Engineer: The target is an AbiJ N-terminal domain-containing protein from Gammaproteobacteria.

Target sequence: MQEHQQKIYALRKRIVAIEGFDQADWITIGDATDCQHIIENHPRLLRALNFGDPDYPSAVGDVLKSMFTYHRNSLDDVTYFLDINHPLTNNVSVSTAPTESTKSIVFTPNIFQIPGTEVESDLVSIMMPFAGFDDVHQGIVRACEQAGYRCQRADDIWEHSTILQDIFSLIYRSKIIIADFSGRNPNVMYEVGIAHTLGKIVIVVAH

Starting minibinder: GEEELEELWERMEEAEERFAEETNALALEYIAIAPTATGEDYEQYVADWEEVEQAYDAEKNALWDRFFAVGDEVDANN

Co-folded model of the target and the binder:
Amino acid sequence: MQEHQQKIYALRKRIVAIEGFDQADWITIGDATDCQHIIENHPRLLRALNFGDPDYPSAVGDVLKSMFTYHRNSLDDVTYFLDINHPLTNNVSVSTAPTESTKSIVFTPNIFQIPGTEVESDLVSIMMPFAGFDDVHQGIVRACEQAGYRCQRADDIWEHSTILQDIFSLIYRSKIIIADFSGRNPNVMYEVGIAHTLGKIVIVVAH
Amino acid sequence: GEEELEELWERMEEAEERFAEETNALALEYIAIAPTATGEDYEQYVADWEEVEQAYDAEKNALWDRFFAVGDEVDANN
């Protein structure tokens, strides 16, 4: 058994056994490991955690594997986080009433300006992370162009703008949205949710 | 034992590759017809992709369940 396989087994077993391990712990791990997209965007992890679904242990394993693939040091960083925040010492007690047992993430409501009514009927916007496989992207772009569409990547917008309004405006004026699902990502749902609310065609790709 | 854990890991990698291949094949198929596609064509695309995703999720969950069960056996023998 390879070292990383053993680490994933041990970390999953440890994490699942921690009472009170919650969504805020996962968000913090994501920030600490630069794996926010893998954790926040996993289709099952946070949902299974929050609803107590029986596939939560499998989701944990899956996320740890994806994190290792993305950053080889991520499993060690997760171990470090757990050793500090959930140590295995004799004083690992079942804490039933910590002062701040529930960390909350406050989501500021977004208010978007509705652009003019002009939708560009030939525009396809590609929602891919900044790091991705060029072969899949190139194949998708070529197919879109052969079908008569123009393609614009959202990461081109992100490099020139940090304003969420610009992403909304791109979705609004696009005919088709192509969404990268490589992390099997419920937070692709934020942008996909916007796209679906606006009645856009959403096409999923993966790498 | 440990050989089975490595086989299960490889099957996970293969399932991920197949998911990407099937997902991208459906995407390319829809893109090719998109200029003349109907709402029914899009609904069929969505249904097809949801089937691919659900099958992949079920397969991966089963592989993880087996991986952890075998891991428990190896751990208990050490």
């Amino acid at each position: 058994m390879q070292e990383h396989q053993q680490k994933i087994y041990a970390l999953r077993k440890r994490i699942v056994a921690i009472e009170g391990f919650d969504q805020a712990d996962w968000i913090t791990i994501g920030d600490a490991t630069d794996c926010q997209h893998i954790i926040e965007n996993h289709p099952r992890l946070l949902r299974a955690l929050n609803f107590g679904d029986p596939d939560y242990p499998s989701a944990v394993g899956d996320v740890l594997k994806s994190m290792f693939t993305y950053h080889r040091n991520s499993l060690d960083d997760v171990t470090y986080f757990l050793d500090i925040n959930h140590p295995l010492t004799n004083n690992v007690s079942v804490s039933t009433a910590p002062t701040e047992s529930t960390k909350s993430i406050v989501f500021t409501p977004n208010i978007f300006q509705i652009p003019g009514t002009e939708v560009e009927s030939d525009l396809v916007s590609i929602m891919m992370p900044f790091a991705g496989f060029d072969d899949v992207h190139q194949g998708i772009v070529r197919a879109c162009e052969q079908a008569g569409y123009r393609c614009q990547r959202a990461d081109d917008i992100w490099e020139h703008s940090t304003i969420l309004q610009d992403i909304f405006s791109l979705i609004y004026r696009s005919k088709i949205i192509i969404a990268d699902f490589s992390g099997r990502n419920p937070n692709v749902m934020y942008e996909v949710g916007i796209a679906h609310t606006l009645g856009k065609i959403v096409i999923v790709v993966a790498h | 034992g440990e050989e089975e854990l490595e086989e299960l890991w490889e099957r996970m990698e293969e399932a991920e590759e197949r998911f990407a291949e099937e997902t991208n094949a459906l995407a390319l198929e829809y893109i090719a017809i998109a200029p003349t596609a109907t709402g029914e064509d899009y609904e069929q695309y969505v249904a097809d992709w949801e089937e691919v995703e659900q099958a992949y999720d079920a397969e991966k969950n089963a592989l993880w369940d087996r991986f952890f069960a075998v891991g428990d056996e190896v751990d208990a023998n050490n």

Analyst: The structures and binding effects here are all computed predictions, not measurements.

Engineer: Should F67->Y, in the binder's second helix, make it bind worse than the starting design?

Analyst: No, predicted binding is about the same, so the start stays. F67 rests against target Q5, while tyrosine only grazes Q5 and M1. The added hydroxyl brings no evident benefit.

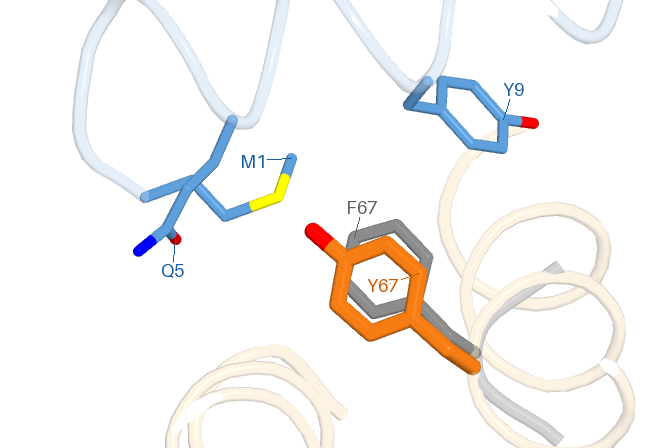
F67->Y near target M1, Q5 and Y9, with the old side chain gray, the new one orange and target residues blue. In every panel, a dashed line is a polar contact in that particular model; the description keeps to bonds found in a majority of the models.

Engineer: In which direction does N24->M, in the first helix, push binding?

Analyst: Downward in the prediction, so N24 stays. Asparagine hydrogen-bonds to the backbone of target A206. Methionine trades that for nonpolar contact with target I140 and V205, while binder T23 loses target V204 and V205. The new packing apparently cannot repay those losses.

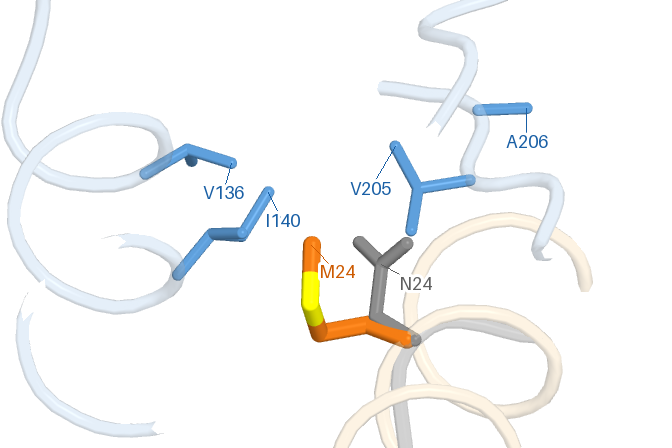
N24->M with target V136, I140, V205 and A206.

Engineer: If the first helix carried E6->R, would binding get stronger?

Analyst: No, it should stay about the same, and E6 remains. Glutamate skims target M1, Q2 and Q5, and arginine skims only M1. Such light contact may explain why reversing the charge matters little.

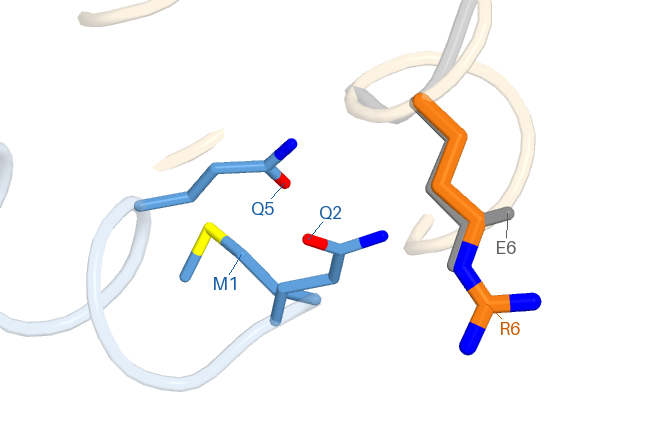
E6->R near target M1, Q2 and Q5.

Engineer: Does Y30->F, in the same helix, make the binder less effective?

Analyst: No, it is predicted to be about equally effective, and Y30 stays. Both rings lie against target I201 and I203, suggesting that this nonpolar contact has no need of the hydroxyl.

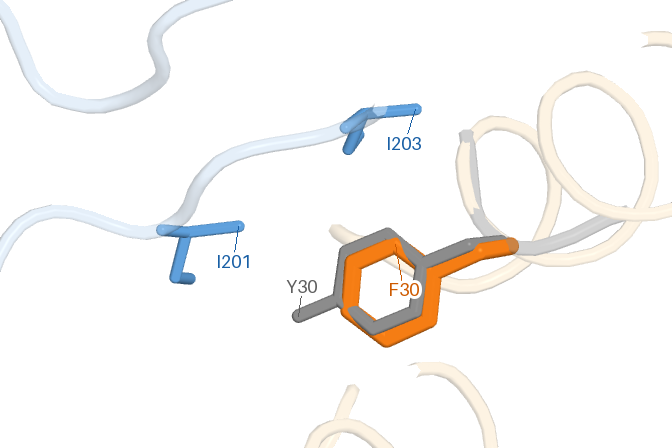
Y30->F beside target I201 and I203.

Engineer: What's the effect of Y45->F in the second helix?

Analyst: Neutral, as modeled, so it is not kept. Y45 meets target I203 and hydrogen-bonds to the V204 backbone. Phenylalanine cannot make that bond, only brushes I203, and the binder shifts position. The contacts don't explain why these losses are tolerated.

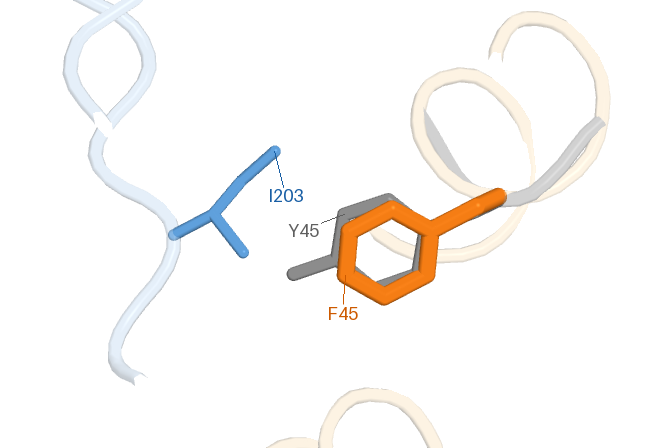
Y45->F near target I203, with the old binder overlaid on the new pose.

Engineer: Should a design with T23->V, in the first helix, bind worse than the best design so far?

Analyst: No, it is expected to bind similarly, so T23 stays. Valine swaps threonine's hydroxyl for a methyl, keeping contact with target V204 and V205 but losing A206. Its similar branched shape probably suffices.

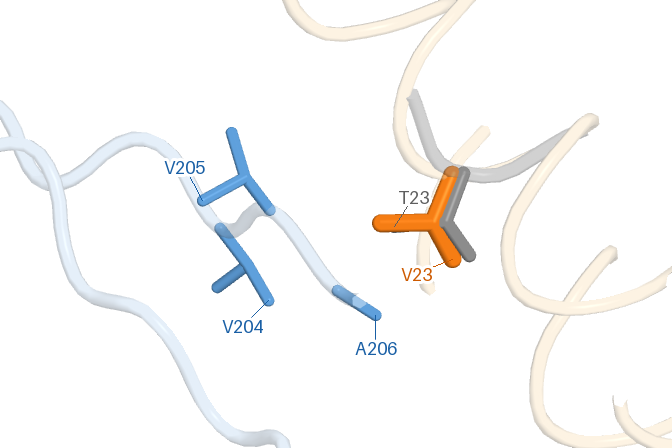
T23->V with target V204, V205 and A206.

Engineer: Which way does E53->L, in the second helix, move binding?

Analyst: Upward, by prediction, making this the best design so far. Neither residue touches the target steadily, so direct contacts don't explain it. Elsewhere, binder E6 gains target M1, while binder Y42 and N61 lose contacts. Removing a charge or favoring the helix might contribute.

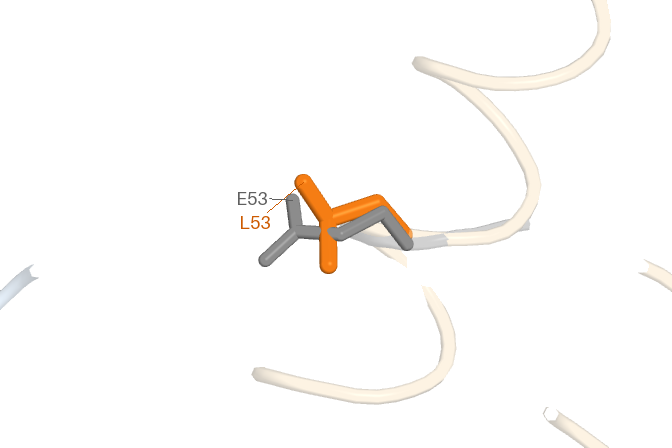
E53->L, with no target residue close enough to draw.

Engineer: If that design also carried D57->W, a turn further along, would binding strengthen?

Analyst: Yes, predicted binding strengthens, and the replacement is carried forward. Aspartate has no lasting target contact. Tryptophan lies against target H42, R44, S58, A59 and D62 and hydrogen-bonds to D55. Binder N61 and W64 also gain hydrogen bonds to target S58 and D62, respectively. The broad ring plausibly fills unused space while offering its NH to an acidic patch.

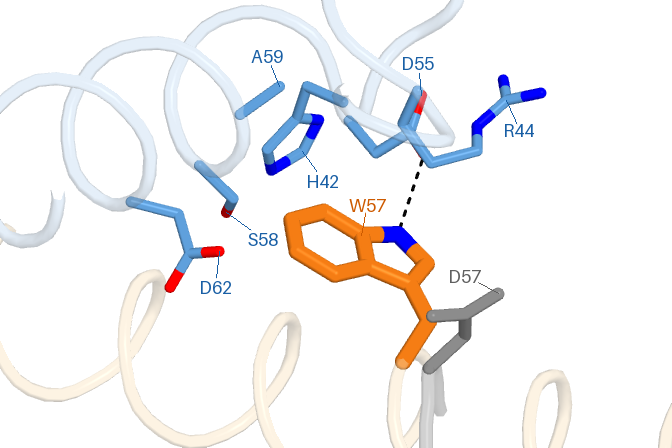
D57->W among target H42, R44, D55, S58, A59 and D62.

Engineer: Does A34->L, late in the first helix, render the binder less effective?

Analyst: No, about equally effective in the model, so A34 stays. Alanine contacts target Y149, and leucine reaches I176 as well. Neighboring binder P35 loses Y149, however, so gains and losses may cancel.

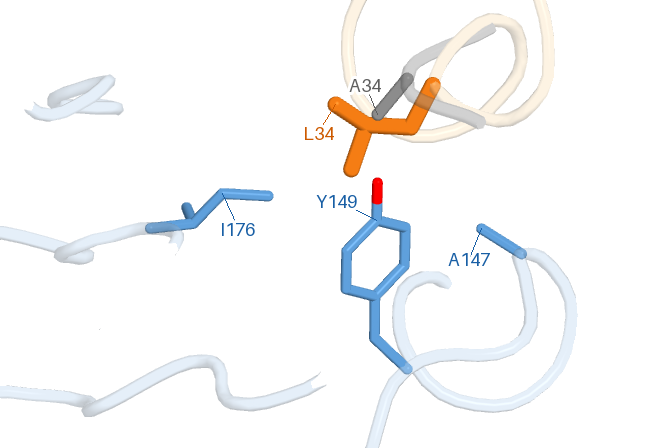
A34->L near target A147, Y149 and I176.

Engineer: How does K60->E in the second helix affect binding?

Analyst: Negatively, the prediction says, so K60 stays. Lysine forms a salt bridge with target D62, whereas glutamate finds no stable partner and is probably repelled. The bridge between binder E13 and target K65 disappears too.

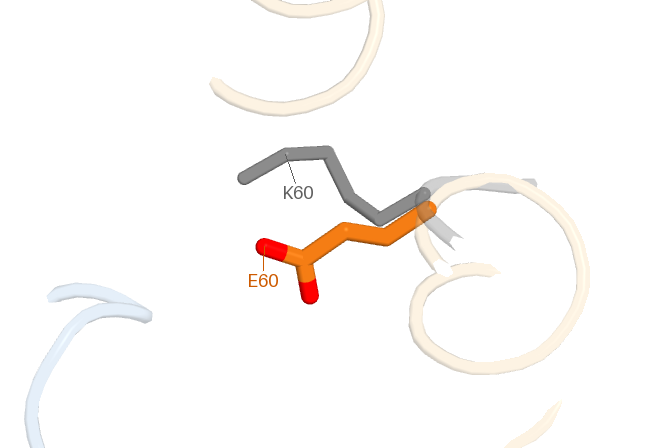
K60->E, with the old binder overlaid on the new pose and no target residue near enough to draw.

Engineer: Would E13->D, in the first helix, bind worse than the best design so far?

Analyst: No, computed binding is about level, and E13 remains. The shorter aspartate preserves the salt bridge to target K65, suggesting that either length of acid can serve.

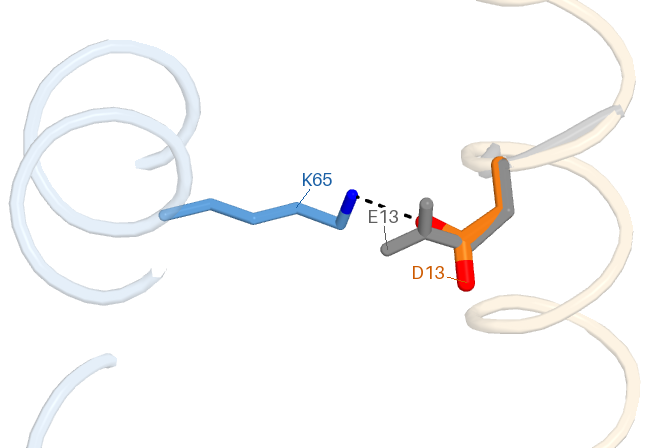
E13->D beside target K65.

Engineer: In which direction does L5->G, near the binder's N-terminus, push binding?

Analyst: Nowhere; predicted binding stays put, and L5 is retained. Leucine leans on target M1, while glycine hardly reaches M1 or Q5. New contacts from binder F67 to those residues, and from binder F68 to target P57, may compensate.

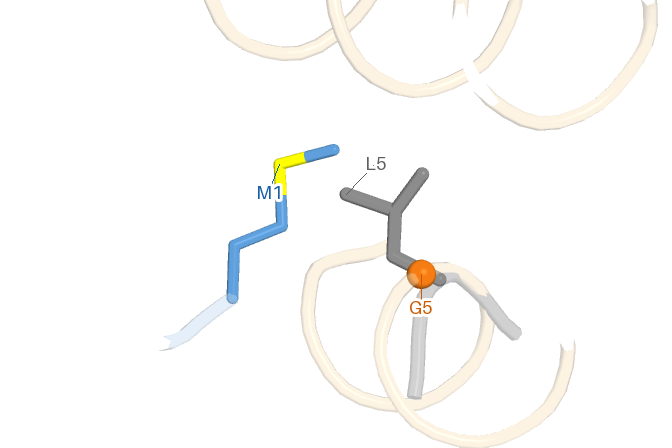
L5->G near target M1.

Engineer: With W64->L in the second helix, would binding get stronger?

Analyst: No, it is predicted to weaken greatly, so W64 stays. Tryptophan spans target I8, S58, G61, D62 and K65 and hydrogen-bonds to D62. Leucine retains only S58 and D62, without the bond. A smaller hydrophobic side chain seems unable to cover this surface.

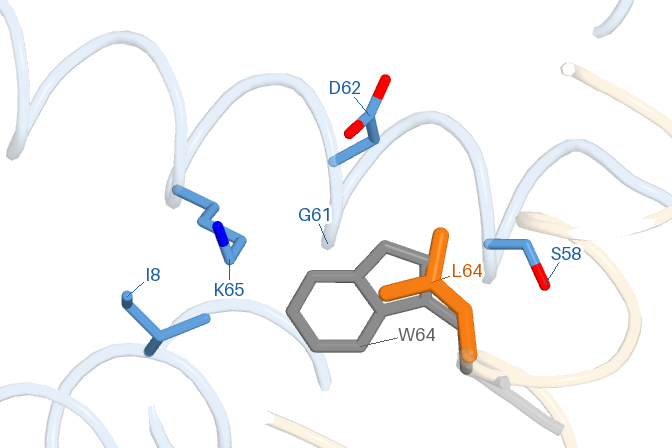
W64->L with target I8, S58, G61, D62 and K65.

Engineer: Does A27->I, in the first helix, make the binder less effective?

Analyst: No, more effective by prediction, and it becomes the best design so far. Alanine lightly touches target I140 and I203 through V205. Isoleucine instead settles against target F181, which binder F19 gives up, while binder A20 and T23 lose target A206 and V204, respectively. The larger nonpolar side chain may favor a different seating against that aromatic ring.

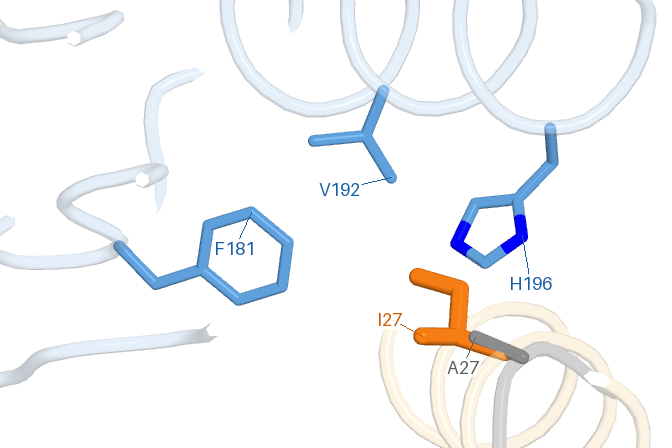
A27->I with target F181, V192 and H196, the old binder overlaid on the new pose.

Engineer: What's the effect of W64->R in the second helix?

Analyst: Negative, and sharply so in the prediction, so W64 stays. Tryptophan covers the patch around target I8 and D62, but the arginine design cannot be placed reliably, leaving its contacts unknown. Together with leucine's result, this suggests the site needs the broad ring and its hydrogen bond.

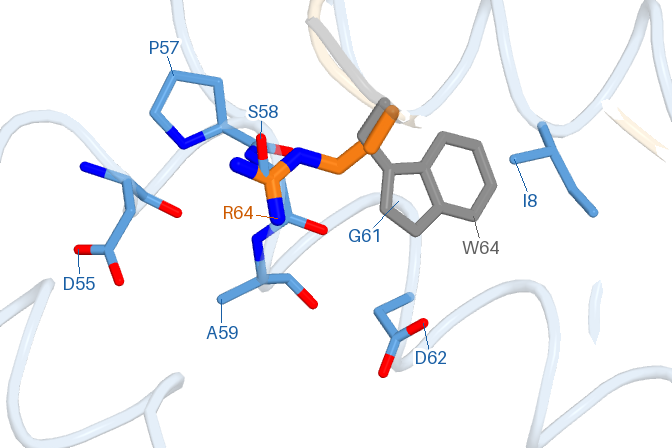
W64->R overlaid on the earlier design's pose, near target I8, S58, G61 and D62.

Engineer: Which design is best overall?

Analyst: The one carrying A27->I/E53->L/D57->W, which is predicted to bind far better than the start and has a confidently modeled interface.

Final sequence: GEEELEELWERMEEAEERFAEETNALILEYIAIAPTATGEDYEQYVADWEEVLQAYWAEKNALWDRFFAVGDEVDANN

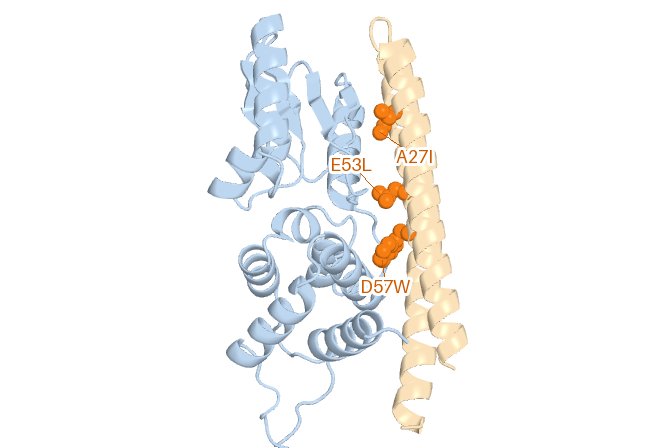
The final complex, with the target pale blue, the binder pale orange and the side chains of A27->I/E53->L/D57->W as orange spheres.

Engineer: What does this target want from a binder?

Analyst: The predictions favor tryptophans at binder positions 57 and 64, covering the surface around target S58 and hydrogen-bonding to D55 and D62. Beside them, they favor a positive residue at 60 facing target D62, and accept either acid at 13 facing target K65.

They also favor sizable nonpolar side chains at binder positions 27 and 53, which meet target F181 and P43 in the final model. There, binder Y42 and Y45 rest on target H196, and binder W9 on the target's first helix, though Y42 and W9 are untested. The replacements at binder positions 5, 6, 23, 30, 34, 45 and 67 change little.

The predictions argue against leucine or arginine in place of binder W64, an acid at 60, and, at least in the starting pose, trading N24's hydrogen bond for methionine's bulk.